# Reviewing an antibody Fv against a nuclear receptor domain

Target, a nuclear receptor domain-containing protein from Euteleostomi: EDLDELCPVCGDKVSGYHYGLLTCESCKGFFKRTVQNNKRYTCIENQNCQIDKTQRKRCPYCRFQKCLSVGMKLEVQCQCSSS

Starting antibody Fv: VH: QVQLQESGPGLVAPSQSLSITCTVSGFSLTSYSVNWVRQPPGKGLEWLGMIFGDGSANYNSALKSRLSISKDNSKSQVFLKMNSLHTDDTARYYCAREEKDALDYWGQGTTVTVSS VL: DIVLTQSPASLSASVGETVTITCRASGNIYNDLAWYQQKQGKSPQLLVYYANKLQDGVPSRFSGSGSGTQYSLKINSLQPDDFGSYYCQHDDEGLTFGGGTKLEIK

Folding the sequences together gives this model.
């Protein structure tokens, strides 16, 4: 039986576990691009924009803050455990 | 059934303004973003901008000084306005619905020719 | 800003052949890539989203693959109705399209 879970960032349909929790493909890619490409965003509102699937791209600052607040985590590569 | 249909002026003189209406059905403009894309004759696709469910818009940075996108949710219509037309603006203009970070439904497009 | 480079710009192939069209991104796009088909005189139609997910109603002979900066669209068993132009697209707070690939049937 299929379970439809919602992305904790934007409410879109979950595609799997990404960076420590269930998210949609869009927020997975957004988070990874933001971190790996060192993107910096500015909010032109009050830093509390509504993030849902219809307008998640409107404010990348608030979207990224919400990714962090729901527990998405940067993957850290540890050299000490490579053996 | 999702449908989008563009309606525009056809022929427009240089330096004047272009207005195109996208009429949608089968979905709510408060639930989906709509994008505008154009295609000059024999050339590729160029994104112009989009409008979000809340009515705010983002624009292609190269064109944003000339573009305005708005909508009327109750009439299920999205509007594109482009000022200061050049002959380079001759193209087929499309509106398209956004889903899964892609454009899943497109209108048939409307051709706009900018010529004296 | 991400630039998408498609290759080849055009190709000819026979019915029944398998073809592959490529899209190279100027930086890692993390599978946020779509493919479109545009038949002569028609609107573009979505084929693939998120690099490898097939849009409903698209024949399974189409498939997308790739990761990082290199992505491909494969068309198995080419049909007469497959000729036209193909575009890749990335979305990063705005859409970017590749330059297109024109597929001509011999």
């Amino acid at each position: 039986e299929d379970l439809d879970e919602l992305c904790p960032v934007c409410g879109d349909k979950v595609s799997g576990y990404h960076y420590g929790l269930l998210t949609c493909e869009s927020c997975k890619g957004f988070f990874k691009r933001t971190v790996q490409n060192n993107k910096r965003y500015t909010c032109i509102e009050n830093q509390n924009c509504q993030i849902d699937k219809t307008q998640r791209k409107r404010c990348p600052y608030c979207r990224f803050q919400k990714c962090l607040s729901v527990g998405m985590k940067l993957e850290v590569q540890c050299q000490c455990s490579s053996s | 059934q999702v449908q989008l249909q563009e309606s525009g002026p056809g022929l427009v003189a240089p330096s004047q303004s272009l207005s195109i209406t996208c009429t949608v059905s089968g979905f709510s403009l408060t639930s989906y973003s709509v994008n505008w894309v154009r295609q000059p004759p024999g050339k590729g696709l160029e994104w112009l901008g989009m409008i979000f469910g809340d009515g705010s818009a983002n624009y292609n940075s190269a064109l944003k000084s000339r573009l305005s996108i708005s909508k009327d949710n109750s009439k299920s219509q999205v509007f594109l306005k482009m000022n200061s037309l050049h002959t380079d603006d001759t193209a087929r203009y499309y509106c398209a619905r956004e889903e899964k970070d892609a454009l899943d439904y497109w209108g048939q497009g409307t051709t706009v020719t900018v010529s004296s | 800003d991400i630039v998408l480079t498609q290759s080849p710009a055009s190709l000819s192939a026979s019915v029944g052949e398998t073809v592959t069209i490529t899209c190279r991104a100027s930086g890692n796009i993390y599978n946020d890539l779509a493919w479109y088909q545009q038949k002569q005189g028609k609107s573009p139609q979505l084929l693939v989203y998120y690099a490898n997910k097939l849009q409903d109603g698209v024949p399974s002979r189409f498939s997308g693959s790739g990761s990082g900066t290199q992505y491909s669209l494969k068309i198995n068993s080419l049909q007469p109705d497959d000729f036209g132009s193909y575009y890749c697209q990335h979305d990063d707070e705005g859409l970017t399209f590749g330059g297109g690939t024109k597929l001509e049937i011999k």

The site spans a target helix running through Glu25, Ser26, Lys32, Arg33, Gln36 and Asn37, the loop residues Lys39, Thr54 and Gln55, and a helical stretch from Arg56 to Pro60. Broadly, the light chain faces the first helix and the heavy chain faces Thr54 to Arg58. Numbering is sequential along each chain and follows no antibody scheme.

Each round mutates the incumbent, the best design so far, and is compared with it. All structures and effects are computed predictions, and none has been confirmed by experiment.

## 1. Heavy-chain F52D and light-chain Y30Q

The predicted effect of heavy-chain F52D with light-chain Y30Q is negative. In the starting design, Phe52 in CDR-H2 lies against target Gln55, Lys57 and Arg58, while Tyr30 in CDR-L1 rests on target Lys32, Arg33 and Gln36. The variant cannot be placed reliably, so its contacts are unknown. Losing both aromatic surfaces at once may be the cause.

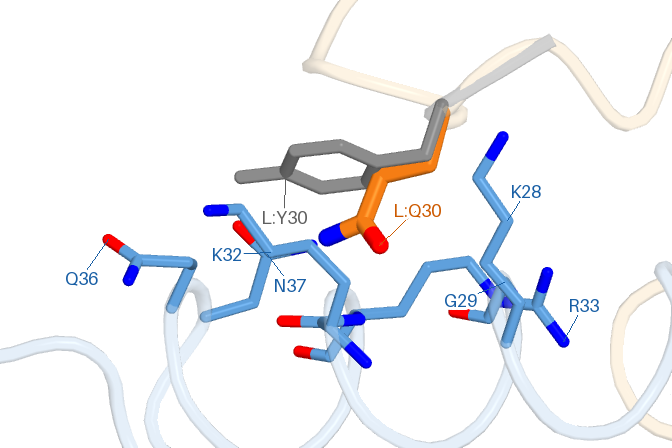
Light-chain Y30Q, overlaid on the earlier pose near target Lys32, Arg33 and Gln36, with the old side chain gray, the new one orange and target residues blue. Each close-up shows one of several predicted models, with close polar atoms joined by dashes; the description keeps to bonds found in a majority of the models.

## 2. Light-chain N28Y and D32S

Light-chain N28Y and D32S, both in CDR-L1, are favored by the calculation and become the incumbent. Asn28 only brushes target Asn37, whereas Tyr28 packs against target Gln36 and makes a backbone hydrogen bond with Asn37. Ser32 gives up the salt bridge from Asp32 to target Arg33, so that pairing appears dispensable. This round cannot say which mutation supplies the gain.

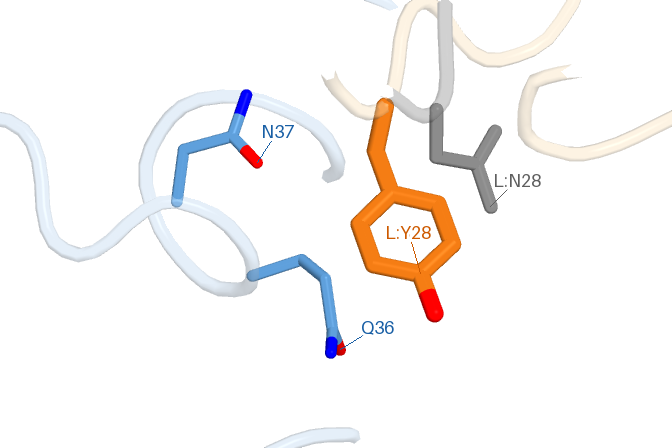
Light-chain N28Y beside target Gln36 and Asn37.

## 3. Heavy-chain F52Y and light-chain I29L

Heavy-chain F52Y with light-chain I29L is disfavored, and the incumbent stays. Tyr52 covers the same target residues as phenylalanine, with no hydrogen bond from its added hydroxyl. Leu29 gains a backbone hydrogen bond with target Arg33, and light-chain Tyr30 reaches target Gly29. These contacts do not explain the decline.

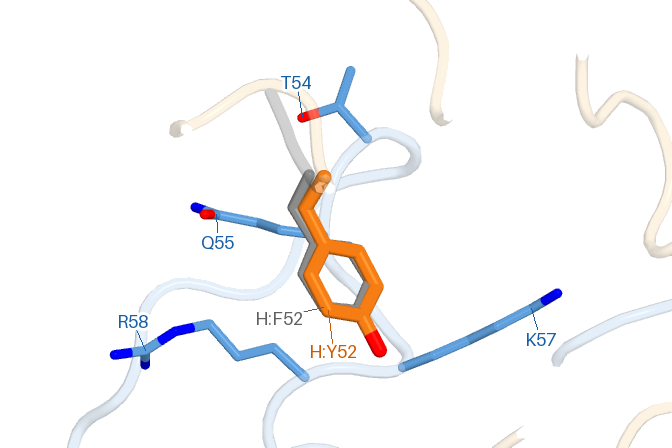
Heavy-chain F52Y among target Gln55, Lys57 and Arg58.

## 4. Heavy-chain S33N and N58S

For heavy-chain S33N with N58S, the predicted effect is positive, and both are carried forward. Asn33 in CDR-H1 keeps serine's hydrogen bond to the backbone of target Thr54 and also packs against that residue. Ser58 drops a marginal contact with target Lys57. Elsewhere, heavy-chain Asp54 gains a hydrogen bond to target Gln55, while light-chain Tyr50 leaves target Ser26. A closer fit along the Thr54–Gln55 loop plausibly explains the pair's advantage.

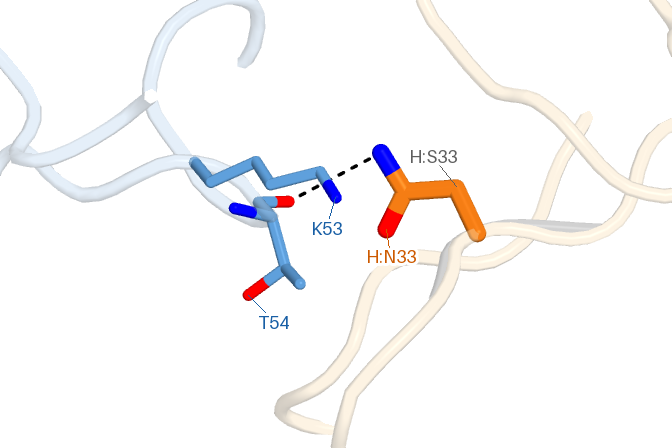
Heavy-chain S33N near target Lys53 and Thr54.

## 5. Heavy-chain F52W and light-chain G94L

Combining heavy-chain F52W with light-chain G94L has a negative predicted effect. The larger ring extends its packing to target Thr54, and heavy-chain Met50 meets target Lys57, but heavy-chain Asp54 loses both its hydrogen bond and its packing with target Gln55. Leu94 in CDR-L3 finds no lasting contact. Tryptophan may crowd its neighbor, or leucine may strain a loop that needs glycine's flexibility.

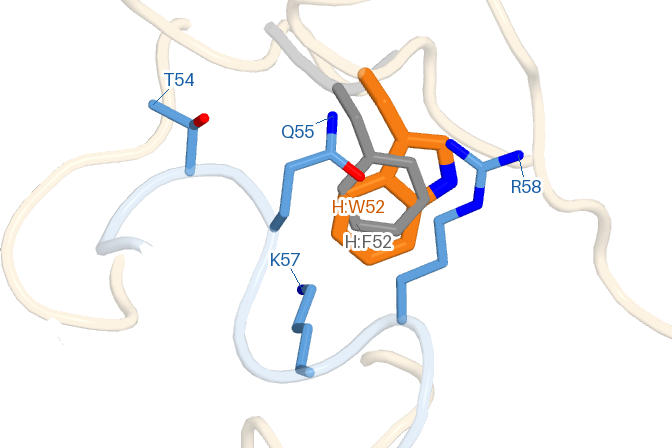
Heavy-chain F52W beside target Thr54, Gln55, Lys57 and Arg58.

## 6. Heavy-chain D54L and light-chain Y28L

Heavy-chain D54L with light-chain Y28L leaves the prediction about level, so the incumbent stands. Leu54 in CDR-H2 still packs against target Gln55, but loses the hydrogen bond to it and the salt bridge to target Arg58. Leu28 only grazes target Arg33, Gln36 and Asn37. The lost polar contacts may be worth less than they look, perhaps because water competes for them.

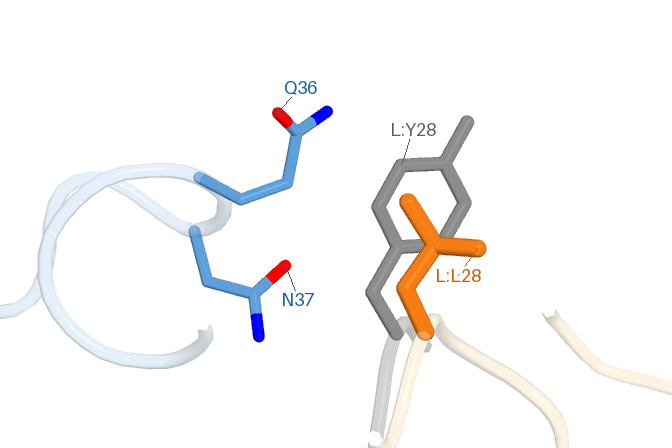
Light-chain Y28L near target Gln36 and Asn37.

## 7. Heavy-chain T30S and light-chain Y30H

With heavy-chain T30S and light-chain Y30H, the predicted effect is neutral, and neither is kept. Heavy-chain position 30 stays at the fringe of target Thr54. Light-chain His30 retains packing against target Lys32 but gives up Arg33 and Gln36, suggesting that tyrosine's wider coverage is not essential.

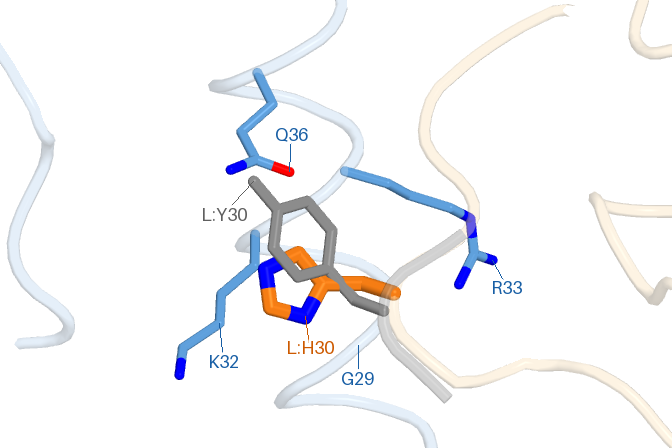
Light-chain Y30H beside target Lys32, Arg33 and Gln36.

## 8. Heavy-chain G53K and D101F

Heavy-chain G53K with D101F is strongly disfavored. In the incumbent, Gly53 in CDR-H2 skims target Thr54 and Gln55, while Asp101 in CDR-H3 hydrogen-bonds to target Ser26 and forms a salt bridge with target Arg56. No dependable pose emerges for the variant. Phenylalanine can make neither polar interaction, and lysine brings bulk and positive charge toward a basic surface, so either could be responsible.

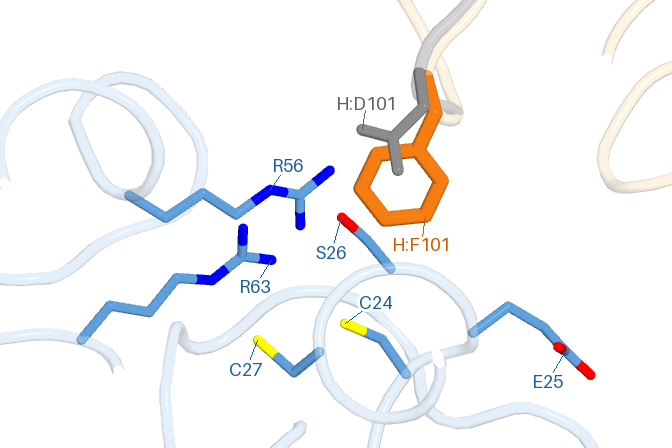
Heavy-chain D101F, overlaid on the earlier pose near target Ser26 and Arg56.

## 9. Heavy-chain N33D and light-chain Y30F

Heavy-chain N33D with light-chain Y30F has a large negative predicted effect. Phe30 preserves tyrosine's packing partners, but Asp33 loses the hydrogen bond to the backbone of target Thr54 and scarcely reaches it. Heavy-chain Phe52 and Asp54 also lose interactions with target Gln55. Suspicion falls on position 33: serine and asparagine can donate a hydrogen bond to a backbone carbonyl, whereas charged aspartate cannot. The pairing leaves this unproven.

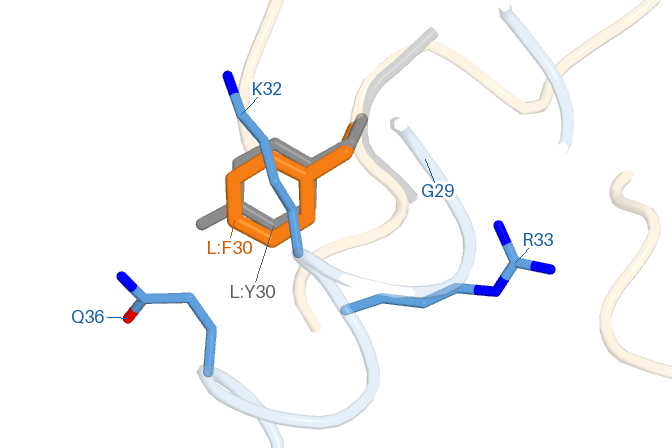
Light-chain Y30F beside target Lys32, Arg33 and Gln36.

## 10. Heavy-chain D101N

On its own, heavy-chain D101N is disfavored by the calculation. Asparagine keeps the hydrogen bond and packing with target Ser26, but the salt bridge to target Arg56 disappears. Light-chain Tyr50 regains contact with Ser26 without making up the difference. Because the two side chains have nearly the same shape, the negative charge is probably what matters.

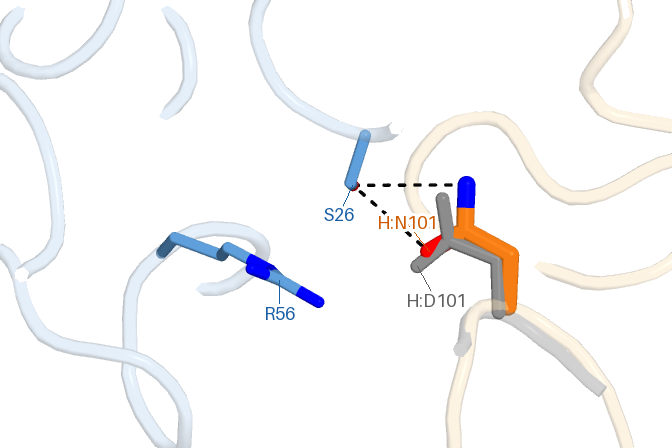
Heavy-chain D101N beside target Ser26 and Arg56.

## 11. Heavy-chain D54G and E99Y

The predicted effect of heavy-chain D54G with E99Y is strongly negative. Gly54 loses the salt bridge to target Arg58 and nearly all contact with target Gln55. Tyr99 in CDR-H3 loses glutamate's salt bridge to target Lys53 and finds no stable partner. Round 6 tolerates an uncharged position 54, so the likelier costs are the missing side chain there, the loss of Glu99, or both.

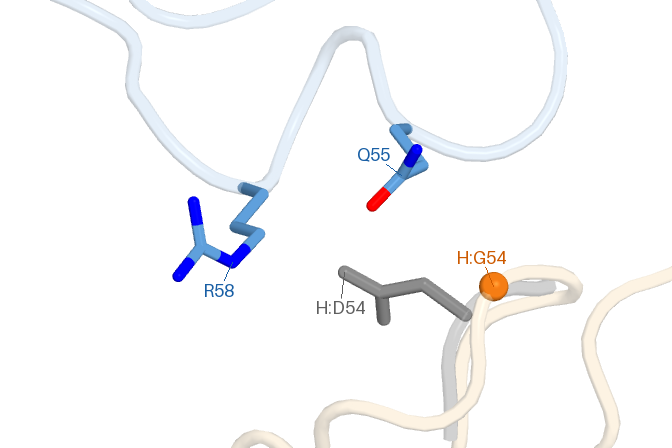
Heavy-chain D54G near target Gln55 and Arg58.

## 12. Light-chain Y28N

Light-chain Y28N, which restores the starting residue, makes no appreciable predicted difference, and Tyr28 stays. Asparagine loses the packing against target Gln36 and the backbone hydrogen bond with target Asn37, so these seem to contribute little. The gain in round 2 may therefore owe more to D32S, although the heavy chain has changed since then.

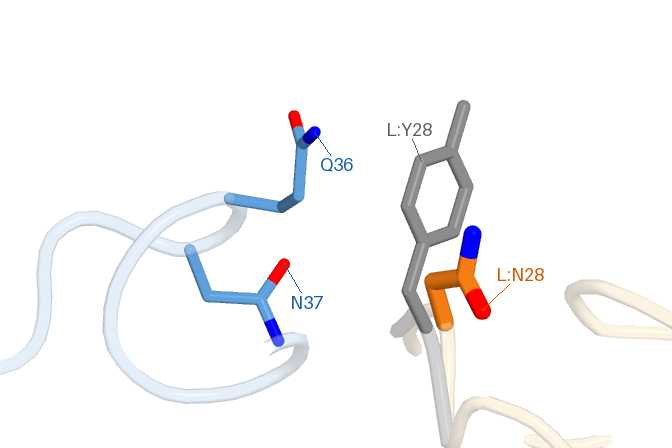
Light-chain Y28N near target Gln36 and Asn37.

## 13. Heavy-chain G53Y and light-chain Y28F

Together, heavy-chain G53Y and light-chain Y28F are heavily disfavored. Phe28 reproduces tyrosine's contacts. Tyr53 adds hydrogen bonds to target Asp52 and Gln55 and packs against target Thr54 and Gln55. However, heavy-chain Phe52 and Asp54 stop packing against Gln55, and heavy-chain Glu99 loses target Lys53. Since position 28 is tolerant, the bulky Tyr53 probably displaces more valuable contacts than it creates.

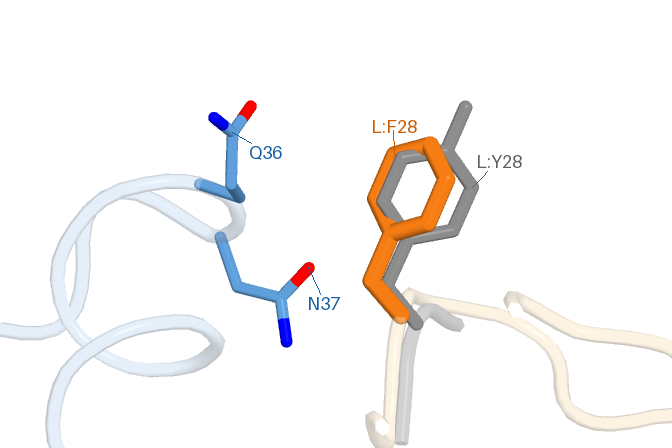
Light-chain Y28F beside target Gln36 and Asn37.

## 14. Heavy-chain S31K and light-chain Y28W

Heavy-chain S31K with light-chain Y28W is neither favored nor disfavored, and the incumbent remains. Lys31 in CDR-H1, like serine, lies at the edge of target Thr54. Trp28 keeps tyrosine's contacts with target Gln36 and Asn37. Heavy-chain Asp54 loses its hydrogen bond to target Gln55 without an evident penalty, which suggests that this bond alone is not decisive.

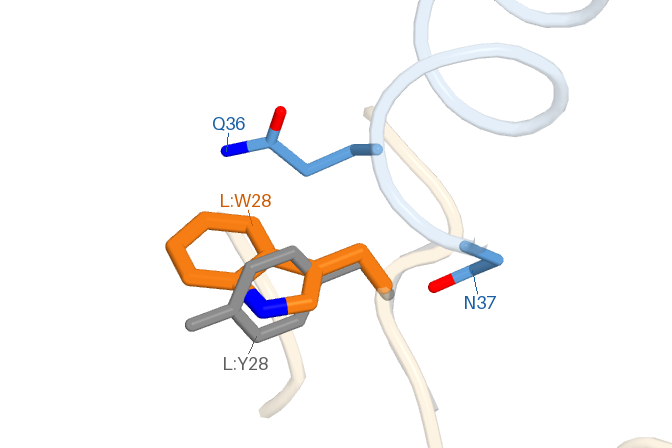
Light-chain Y28W beside target Gln36 and Asn37.

## 15. Heavy-chain M50G and light-chain E93M

For heavy-chain M50G with light-chain E93M, the predicted effect is negative. Glu93 in CDR-L3 packs against target Pro60, and methionine extends that packing to target Phe30 and Lys57. Gly50 loses a faint contact with Lys57, while heavy-chain Phe52 and Asp54 lose interactions with target Gln55. Met50 may support CDR-H2 from beneath, though removing an acid near this basic surface could also be costly.

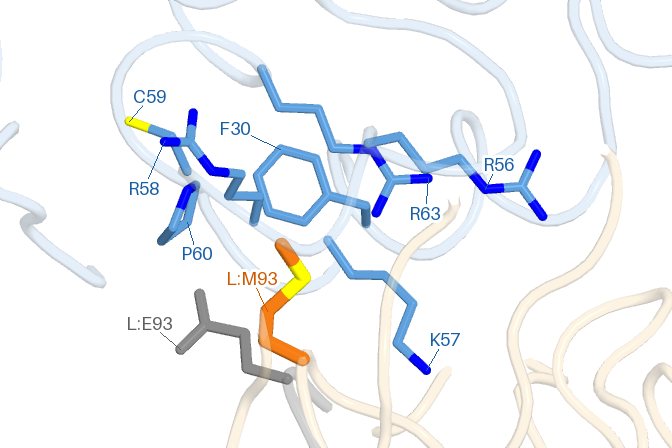
Light-chain E93M among target Phe30, Lys57 and Pro60.

## 16. Light-chain Y30E

Light-chain Y30E alone is favored by the calculation and becomes the incumbent. Glutamate gives up tyrosine's packing against target Arg33 and Gln36, but still lies along target Lys32, now with a salt bridge, and makes a backbone hydrogen bond with Arg33. Heavy-chain Met50 also settles against target Lys57, and light-chain Tyr50 against target Ser26. Pairing with the lysine's charge probably explains the gain, since histidine and phenylalanine pack there without forming that bridge.

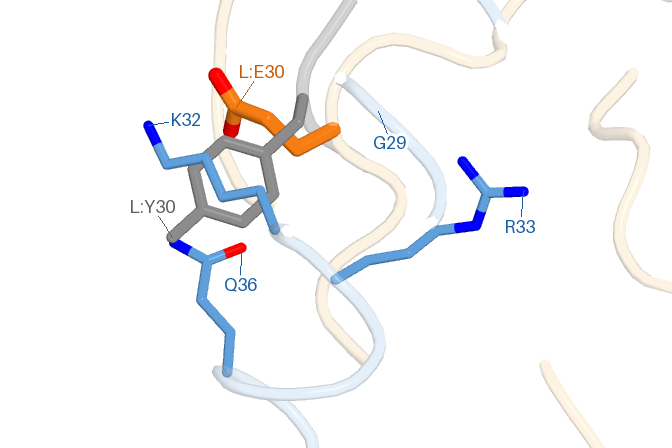
Light-chain Y30E beside target Lys32, Arg33 and Gln36.

## The resulting design

The best design carries heavy-chain S33N and N58S with light-chain N28Y, Y30E and D32S. The calculation favors it over the start by a wide margin, with moderate confidence in the interface.

Final sequence: VH: QVQLQESGPGLVAPSQSLSITCTVSGFSLTSYNVNWVRQPPGKGLEWLGMIFGDGSASYNSALKSRLSISKDNSKSQVFLKMNSLHTDDTARYYCAREEKDALDYWGQGTTVTVSS VL: DIVLTQSPASLSASVGETVTITCRASGYIENSLAWYQQKQGKSPQLLVYYANKLQDGVPSRFSGSGSGTQYSLKINSLQPDDFGSYYCQHDDEGLTFGGGTKLEIK

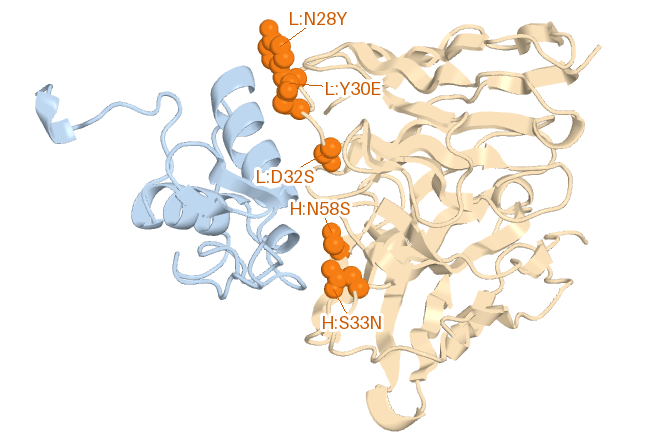
The final complex, with the target pale blue, the antibody pale orange and side chains that differ from the start as orange spheres.

## What this target wants

The predictions favor acids placed against particular basic residues. The clearest cases, each tested alone, are heavy-chain Asp101 at target Arg56 and light-chain Glu30 at target Lys32. Heavy-chain Glu98 and light-chain Asp91 pair with target Lys57, and light-chain Asp92 with target Arg33 and Lys39, though none of these three is varied. Acid is not required everywhere: serine serves at light-chain position 32, and leucine appears tolerated at heavy-chain position 54.

Around target Thr54 to Arg58, the favored heavy-chain arrangement is a neutral hydrogen-bond donor at 33, phenylalanine at 52, glycine at 53 and a side chain at 54 that packs against Gln55. This evidence comes from paired mutations and is less certain. Light-chain position 28 appears permissive.

The predictions argue against neutralizing heavy-chain Asp101 and, more tentatively, against aspartate at heavy-chain 33, bulk at 53, or replacing Met50, Phe52 or Glu99. Added contacts do not pay in the variants where CDR-H2 loses its existing packing against target Gln55.